A minibinder against Cmr5

The target is the bacterial CRISPR type III-B protein Cmr5: MHNLDRLAAQYAQAIVQSGDQQIETTVTKALGVLQEHGVYACFLYLLAKEKDNGKKVVVPAMLDLLDKLDFGWSKPHNDQPATILQHISDTVTADLERLLLAKEILEQMLIYARYGAKAQSKE

The starting binder has 79 residues: MSLAERLAVALAVAQEMVEKYGESALEELAAYVLDVAGEGYREEAEELERRGLPGDEEEARSLYRKSRTSFRLAREVRQ

In silico complex, binder last:
């Protein structure tokens, strides 16, 4: 888990550095949906509602981190919401143990990003 | 039907509708899933209040909070 925790922290730093002033709010909402409703719902929420912070910052970091789990999931073949959601359904939700690991590591990344965004927000 | 079963059905419906309608359905489906979750949390909290065992009141308050948050996010998605 050392390698995965470091990856989660690294992608969290990328989220904070790439996001705008609303990134803490975006990450906080995404974390709540992930924790309460699961991985697919989290992707659905971010793709449906959050603007560039969701579609262009948080979602790509989530996909990169899932790819790094080395389960052979790869990434979606394009960045269209329907393609991304179908990819998640076909890969992440197909195996309960892998789904639980995916949820845990995405949660850790979002927790790190929330704290990093708070530290960056200045006062 | 349990909260978990209702969420599973709602997510399966969302997946099918995204496949069929693409981006035009995302906001409605996200709001639908959040509403289903909110209803489930509320019903579980109401059941705990009826049961009334030690600790149930505190757990029910937590579930009511989760219900209100889910409904609020659903409203925000629709705006």
């Amino acid at each position: 888990m050392h390698n995965l925790d470091r990856l989660a922290a690294q992608y969290a730093q990328a989220i904070v550095q790439s996001g705008d002033q609303q990134i803490e709010t975006t990450v906080t909402k995404a974390l709540g949906v992930l924790q309460e409703h699961g991985v697919y719902a989290c992707f659905l929420y971010l793709l449906a509602k959050e603007k560039d912070n969701g579609k262009k910052v948080v979602v790509p970091a989530m996909l990169d981190l899932l790819d790094k789990l080395d389960f052979g999931w790869s990434k979606p073949h394009n960045d269209q919401p329907a393609t991304i959601l179908q990819h998640i359904s076909d890969t992440v939700t197909a195996d309960l143990e892998r789904l639980l690991l995916a949820k845990e590591i995405l949660e850790q990344m979002l927790i790190y990003a929330r704290y990093g965004a708070k530290a960056q927000s200045k006062e | 039907m349990s909260l978990a079963e209702r969420l599973a059905v709602a997510l399966a419906v969302a997946q099918e509708m995204v496949e069929k309608y693409g981006e035009s359905a995302l906001e409605e489906l996200a709001a639908y899933v959040l509403d289903v979750a909110g209803e489930g949390y509320r019903e579980e909290a109401e059941e705990l209040e009826r049961r009334g065992l030690p600790g149930d009141e505190e757990e029910a308050r937590s579930l009511y909070r989760k219900s209100r948050t889910s409904f609020r996010l659903a409203r925000e998605v629709r705006q």

The site is largely helical. Binder helix 1 lies against target Y40, A41 and the stretch from A82 to S89. Helix 2 covers a mostly nonpolar patch formed by target L44, Y45, A48 and P81, and extends to E36 and H37. Helix 3 makes salt bridges with target K29 and E36. All structures and effects on binding described here come from computation, not experiment. Each variant is built on, and compared with, the best design so far, called the working design.

Against the target, the E76L form is predicted to perform worse than the starting binder. E76, on binder helix 3, forms a salt bridge with target K29, whereas the leucine variant cannot be placed reliably. A wholly nonpolar side chain may be ill suited to this charged neighbourhood.

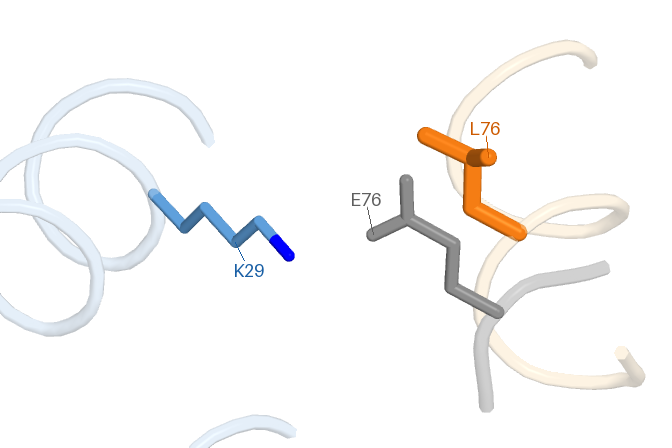
E76L is shown beside target K29, with the old side chain gray, the new one orange and the target residue blue. Here and below, any dashes link polar atoms that lie close in one sampled model; the text goes by what most predictions agree on, which may be fewer bonds.

With A30L, the modelled association of the binder with the target deteriorates. A30, on binder helix 2, rests against target L44. The variant has no dependable bound arrangement, so crowding by the larger leucine is only an inference.

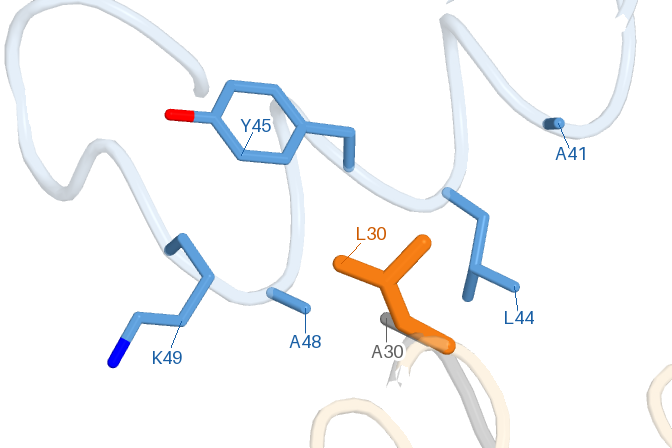
A30L is shown with target A41, L44, Y45, A48 and K49.

With E23D, the binder is predicted to bind far more tightly, and this variant becomes the working design. Both acids touch target P81 from helix 2, but aspartate adds a hydrogen bond to the backbone of target A82. Shorter by a methylene, it probably holds the same charged group at a better distance from that backbone.

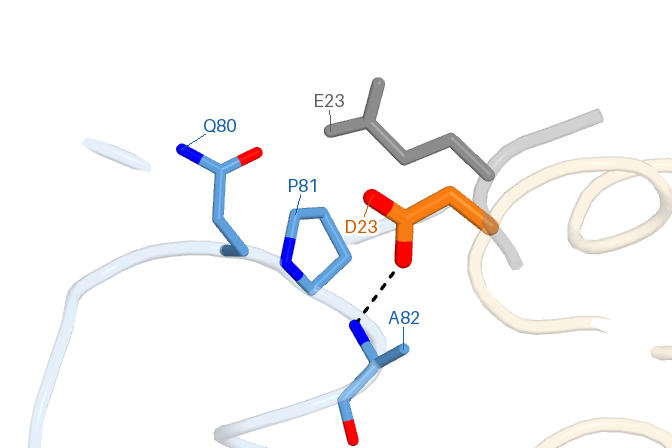
E23D is shown with target Q80, P81 and A82.

Should the binder carry A37K, its affinity is expected to fall sharply. A37, on binder helix 2, only grazes target H37, and with lysine no credible complex emerges. There may be too little room here for a long, charged side chain.

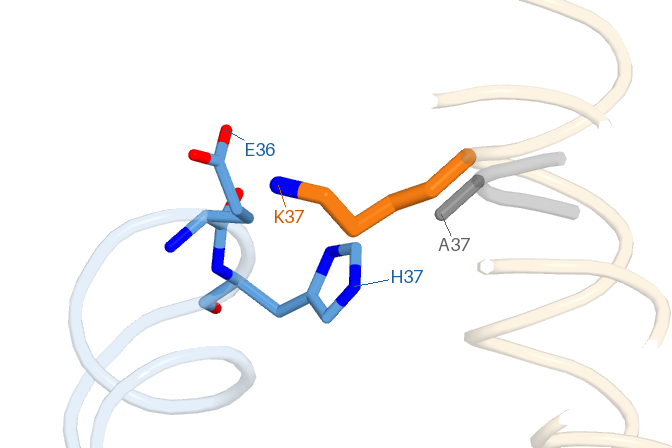
The A37K variant is laid onto the earlier design's pose, near target E36 and H37.

The binder is altered by Y41M. Its computed grip is thereby greatly tightened, and the mutation is kept. On helix 2, the tyrosine hydrogen-bonds to target E36 and leans on target H37. Methionine gives up that bond but still meets H37, which gains a hydrogen bond from binder S70. The slimmer, flexible side chain may let the serine and histidine settle together.

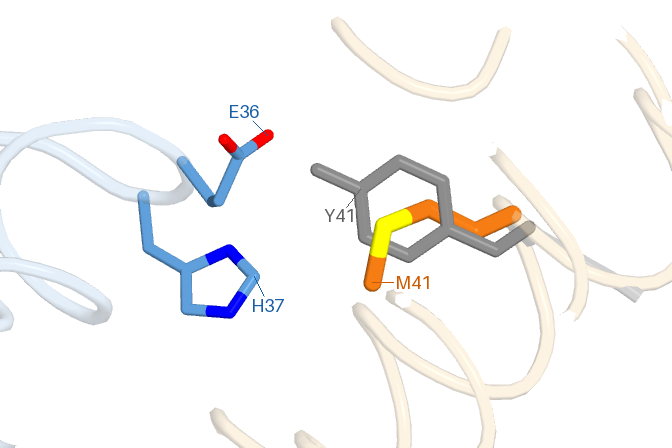
Y41M is shown with target E36 and H37.

The E19Q form is predicted to perform on a par with the working design and is not adopted. Glutamate and glutamine alike only brush target Q86 from helix 1, suggesting that the charge matters little here.

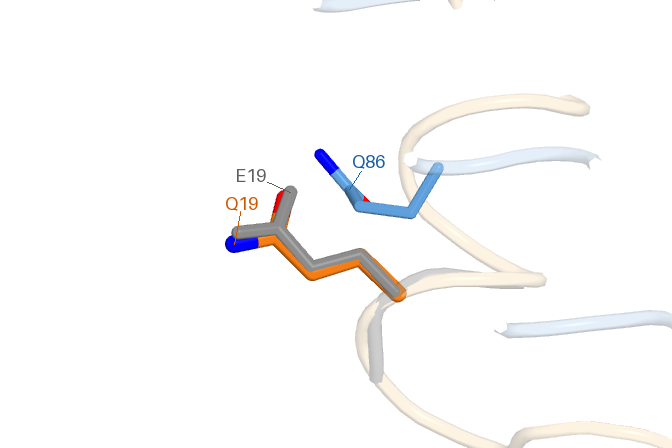
E19Q is shown with target Q86.

With S70L, the modelled association deteriorates severely. S70, on binder helix 3, hydrogen-bonds to target H37, as a leucine side chain cannot. The variant has no trustworthy placement, and either the lost hydroxyl or the added bulk could be responsible.

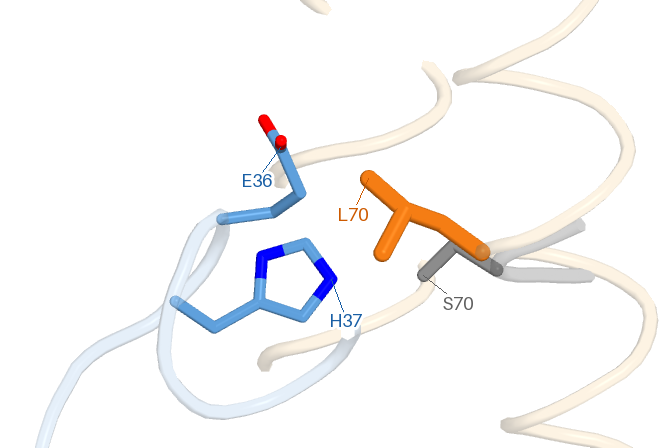
The S70L variant is laid onto the earlier design's pose, near target E36 and H37.

With S70I, the binder is predicted to bind far less tightly. Isoleucine also removes the hydroxyl that engages target H37 and leaves the bound arrangement uncertain. That two differently branched hydrocarbons fare so poorly suggests a need for a small polar residue, and serine stays.

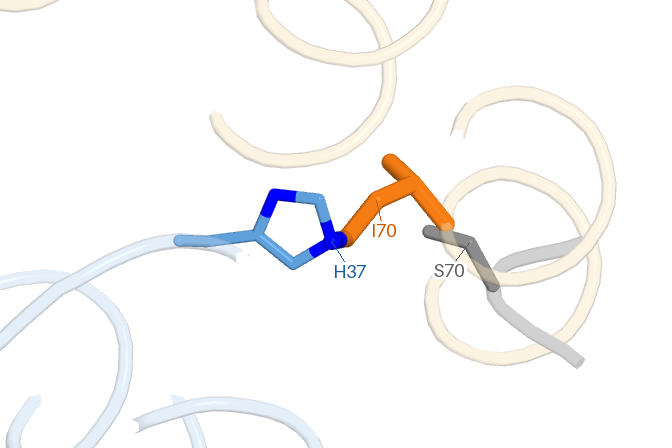
S70I is shown with target H37.

Should the binder carry G22V, its affinity is expected to drop steeply. G22, in the loop before binder helix 2, lightly touches target A82. Valine finds no lasting contact, and although binder L26 reaches target L47, the hydrogen bonds from binder D23 and S70 are lost. Glycine may permit a turn that valine resists, with consequences across the interface.

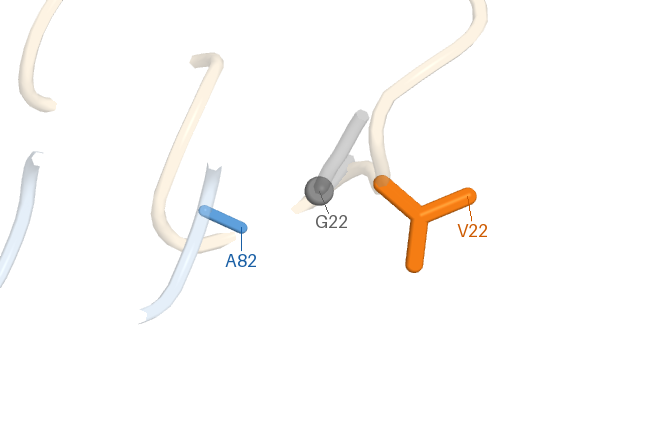
G22V is shown with target A82.

The binder is altered by A37G. Its predicted grip is tightened, and the mutation joins the working design. The alanine by now sits against target H37, which glycine scarcely reaches. Elsewhere, binder Q15 gains hydrogen bonds to target Y40 and Q86, and binder L29 meets target L44. Removing the methyl group plausibly lets helices 1 and 2 seat more closely.

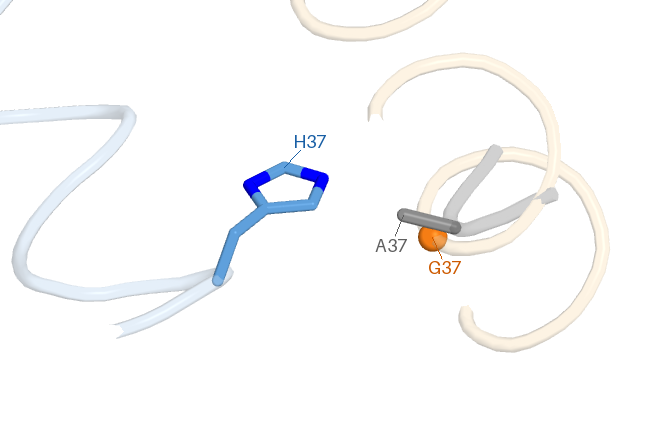
A37G is shown with target H37.

Against the target, the E76Y form is computed to match the working design, which keeps glutamate. Tyrosine loses the salt bridge to target K29 but lies against target Y45 and K49, and its backbone retains a hydrogen bond to K49. Binder L73 also reaches Y45. The new packing seems to offset the lost charge pair, so that salt bridge appears replaceable.

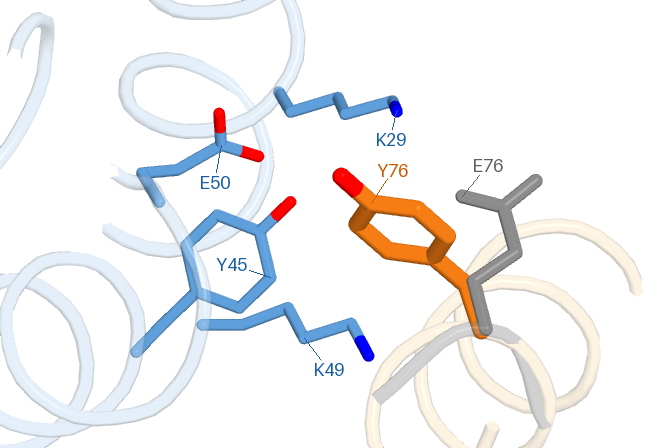
E76Y is shown with target K29, Y45, K49 and E50.

With R72K, the modelled association holds, and the mutation is set aside. R72, on binder helix 3, brings a positive charge close to target K29, while lysine makes no consistent target contact. Any repulsion relieved is apparently minor.

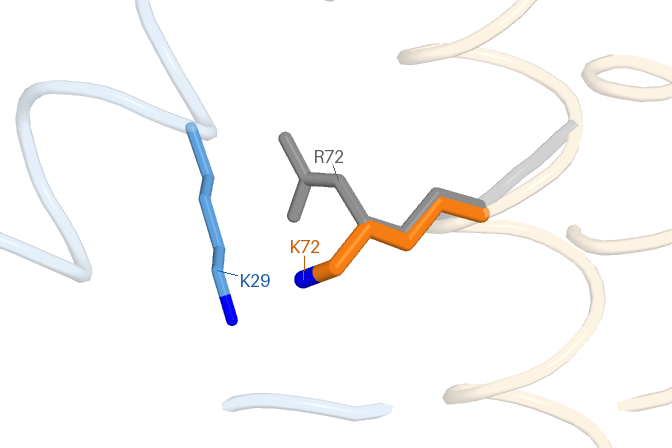
R72K is shown with target K29.

With E27A, the binder is predicted to bind about as tightly, and E27 is retained. This helix 2 glutamate rests on target A48, which alanine hardly touches. Binder Q15 also loses its hydrogen bonds to target Y40 and Q86, a caution against crediting those bonds alone for the gain from A37G.

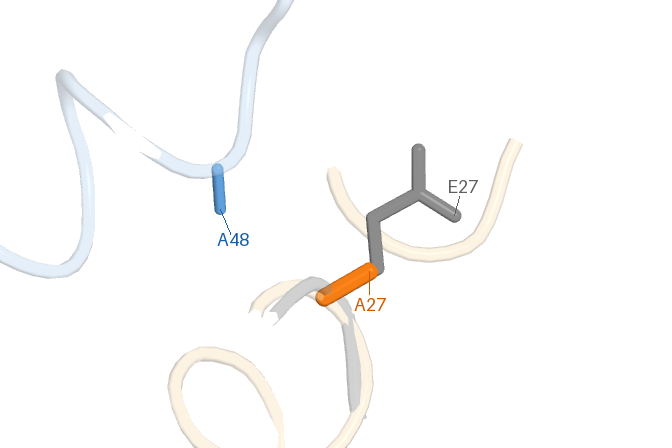
E27A is shown with target A48.

Should the binder carry L11Q, its affinity is expected to hold steady, so leucine remains. From helix 1, L11 contacts target Y40 and A41. Glutamine stays against Y40 and trades A41 for a hydrogen bond to the backbone of target H37, while binder M41 regains contact with that histidine. A polar interaction seems able to stand in for some nonpolar contact here.

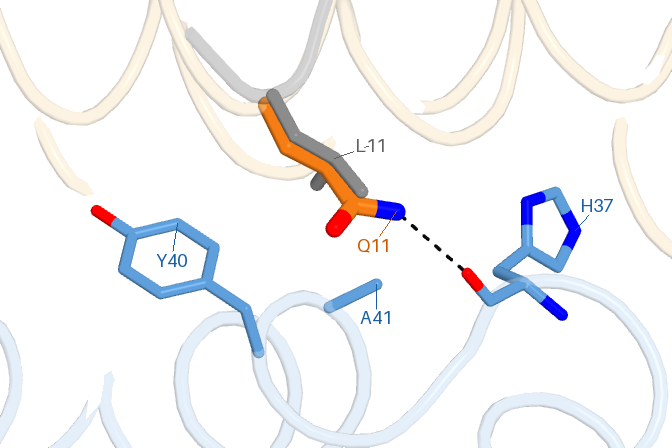
L11Q is shown with target H37, Y40 and A41.

The binder is altered by A30L, this time alongside D23, M41 and G37. Its computed grip is greatly loosened. Where alanine meets only target L44, leucine also reaches Y45 and A48, and binder L26 gains contact with L44. However, binder L11 parts from target A41, and binder V77 from target Y45. The leucine probably acts as a wedge, gaining local contact at the expense of the flanking helices.

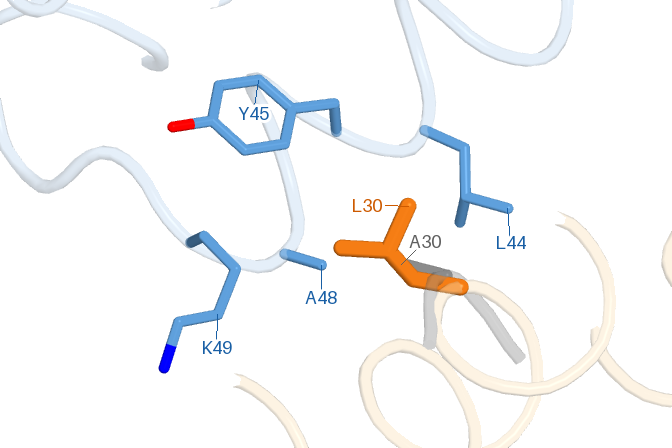
A30L is shown with target L44, Y45, A48 and K49.

The A14W form is predicted to perform far worse than the working design. A14, on binder helix 1, skims target Y40 and L44, whereas tryptophan lies against target A82 and L85. Binder L26 and V33 gain nonpolar contacts, but binder L11 loses target A41, and binder Q15 loses both packing and hydrogen bonding with target Y40. The large ring seems to displace its own helix.

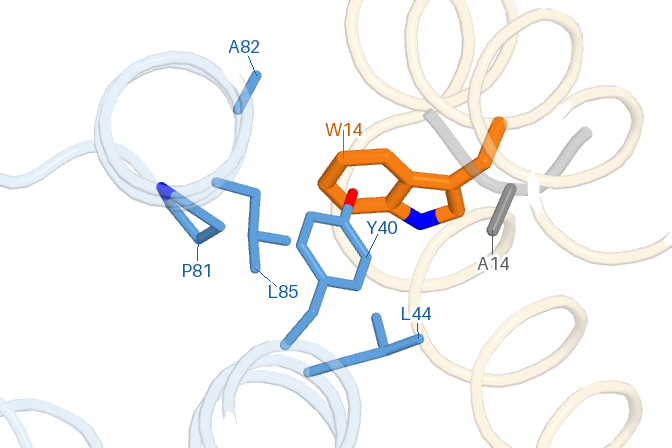
A14W is shown with target Y40, L44, P81, A82 and L85, the old binder laid onto the new pose.

With L34V, the modelled association deteriorates markedly. L34, on binder helix 2, nestles against target H37, which the shorter valine only just reaches. Binder V77 also leaves target K49, and new packing of binder Q15 and L73 against target Q86 and Y45, respectively, does not compensate. Leucine's reach probably matters, as may its greater preference for a helix.

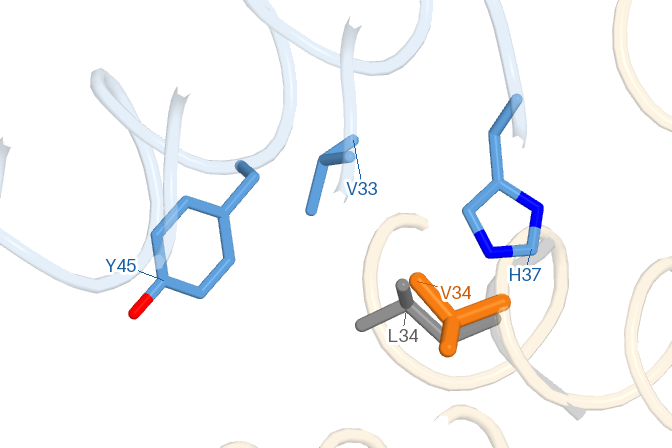
L34V is shown with target V33, H37 and Y45.

With V33M, the binder is predicted to bind less tightly. Binder V33, on helix 2, makes only glancing contact with target H37, A41 and L44. Methionine presses against target Y40, A41 and L44, and binder L26 also reaches L44. Meanwhile, binder L11 loses target A41, and binder Q15 shifts its hydrogen bonding from target Y40 and Q86 to S89. The longer side chain may intrude on space that helix 1 needs.

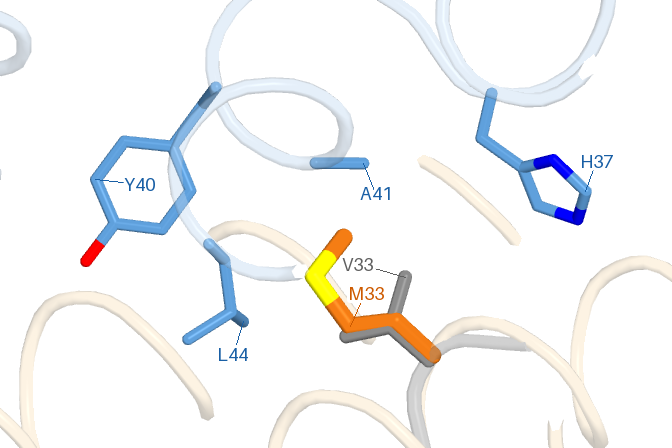
V33M is shown with target H37, Y40, A41 and L44.

The best design carries E23D, Y41M and A37G, has a confidently modelled interface, and is predicted to bind far better than the start: MSLAERLAVALAVAQEMVEKYGDSALEELAAYVLDVGGEGMREEAEELERRGLPGDEEEARSLYRKSRTSFRLAREVRQ

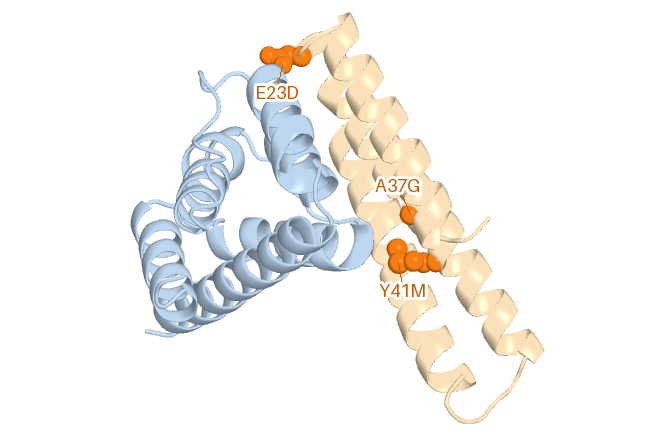
The final complex is shown with the target pale blue, the binder pale orange and the side chains that differ from the start as orange spheres.

The predictions favor a binder that lays a close-fitting nonpolar surface on Cmr5, with short polar side chains at its margins. Binder V18, L26, L29 and A30 cover target L44, A48, P81, A82 and L85, while binder L11 and Q15 meet target Y40. Beside this patch, they favor glycine at binder position 22 and aspartate at 23, which bonds to the target backbone. Around target H37, the preferred binder residues are leucine at 34, glycine at 37, methionine rather than tyrosine at 41, and a hydrogen-bonding serine at 70. On helix 3, binder K66 and E76 pair with target E36 and K29, and binder V77 meets target Y45 and K49.

Binder positions 11, 19, 27 and 72 tolerate the substitutions tried, and 76 accepts tyrosine, although leucine there fares worse in the starting design. The predictions disfavor added bulk at binder positions 14, 22, 30, 33 and 37, a large hydrocarbon at 70, and shortening to valine at 34. On this surface, a larger side chain can gain contacts of its own while costing its neighbours theirs.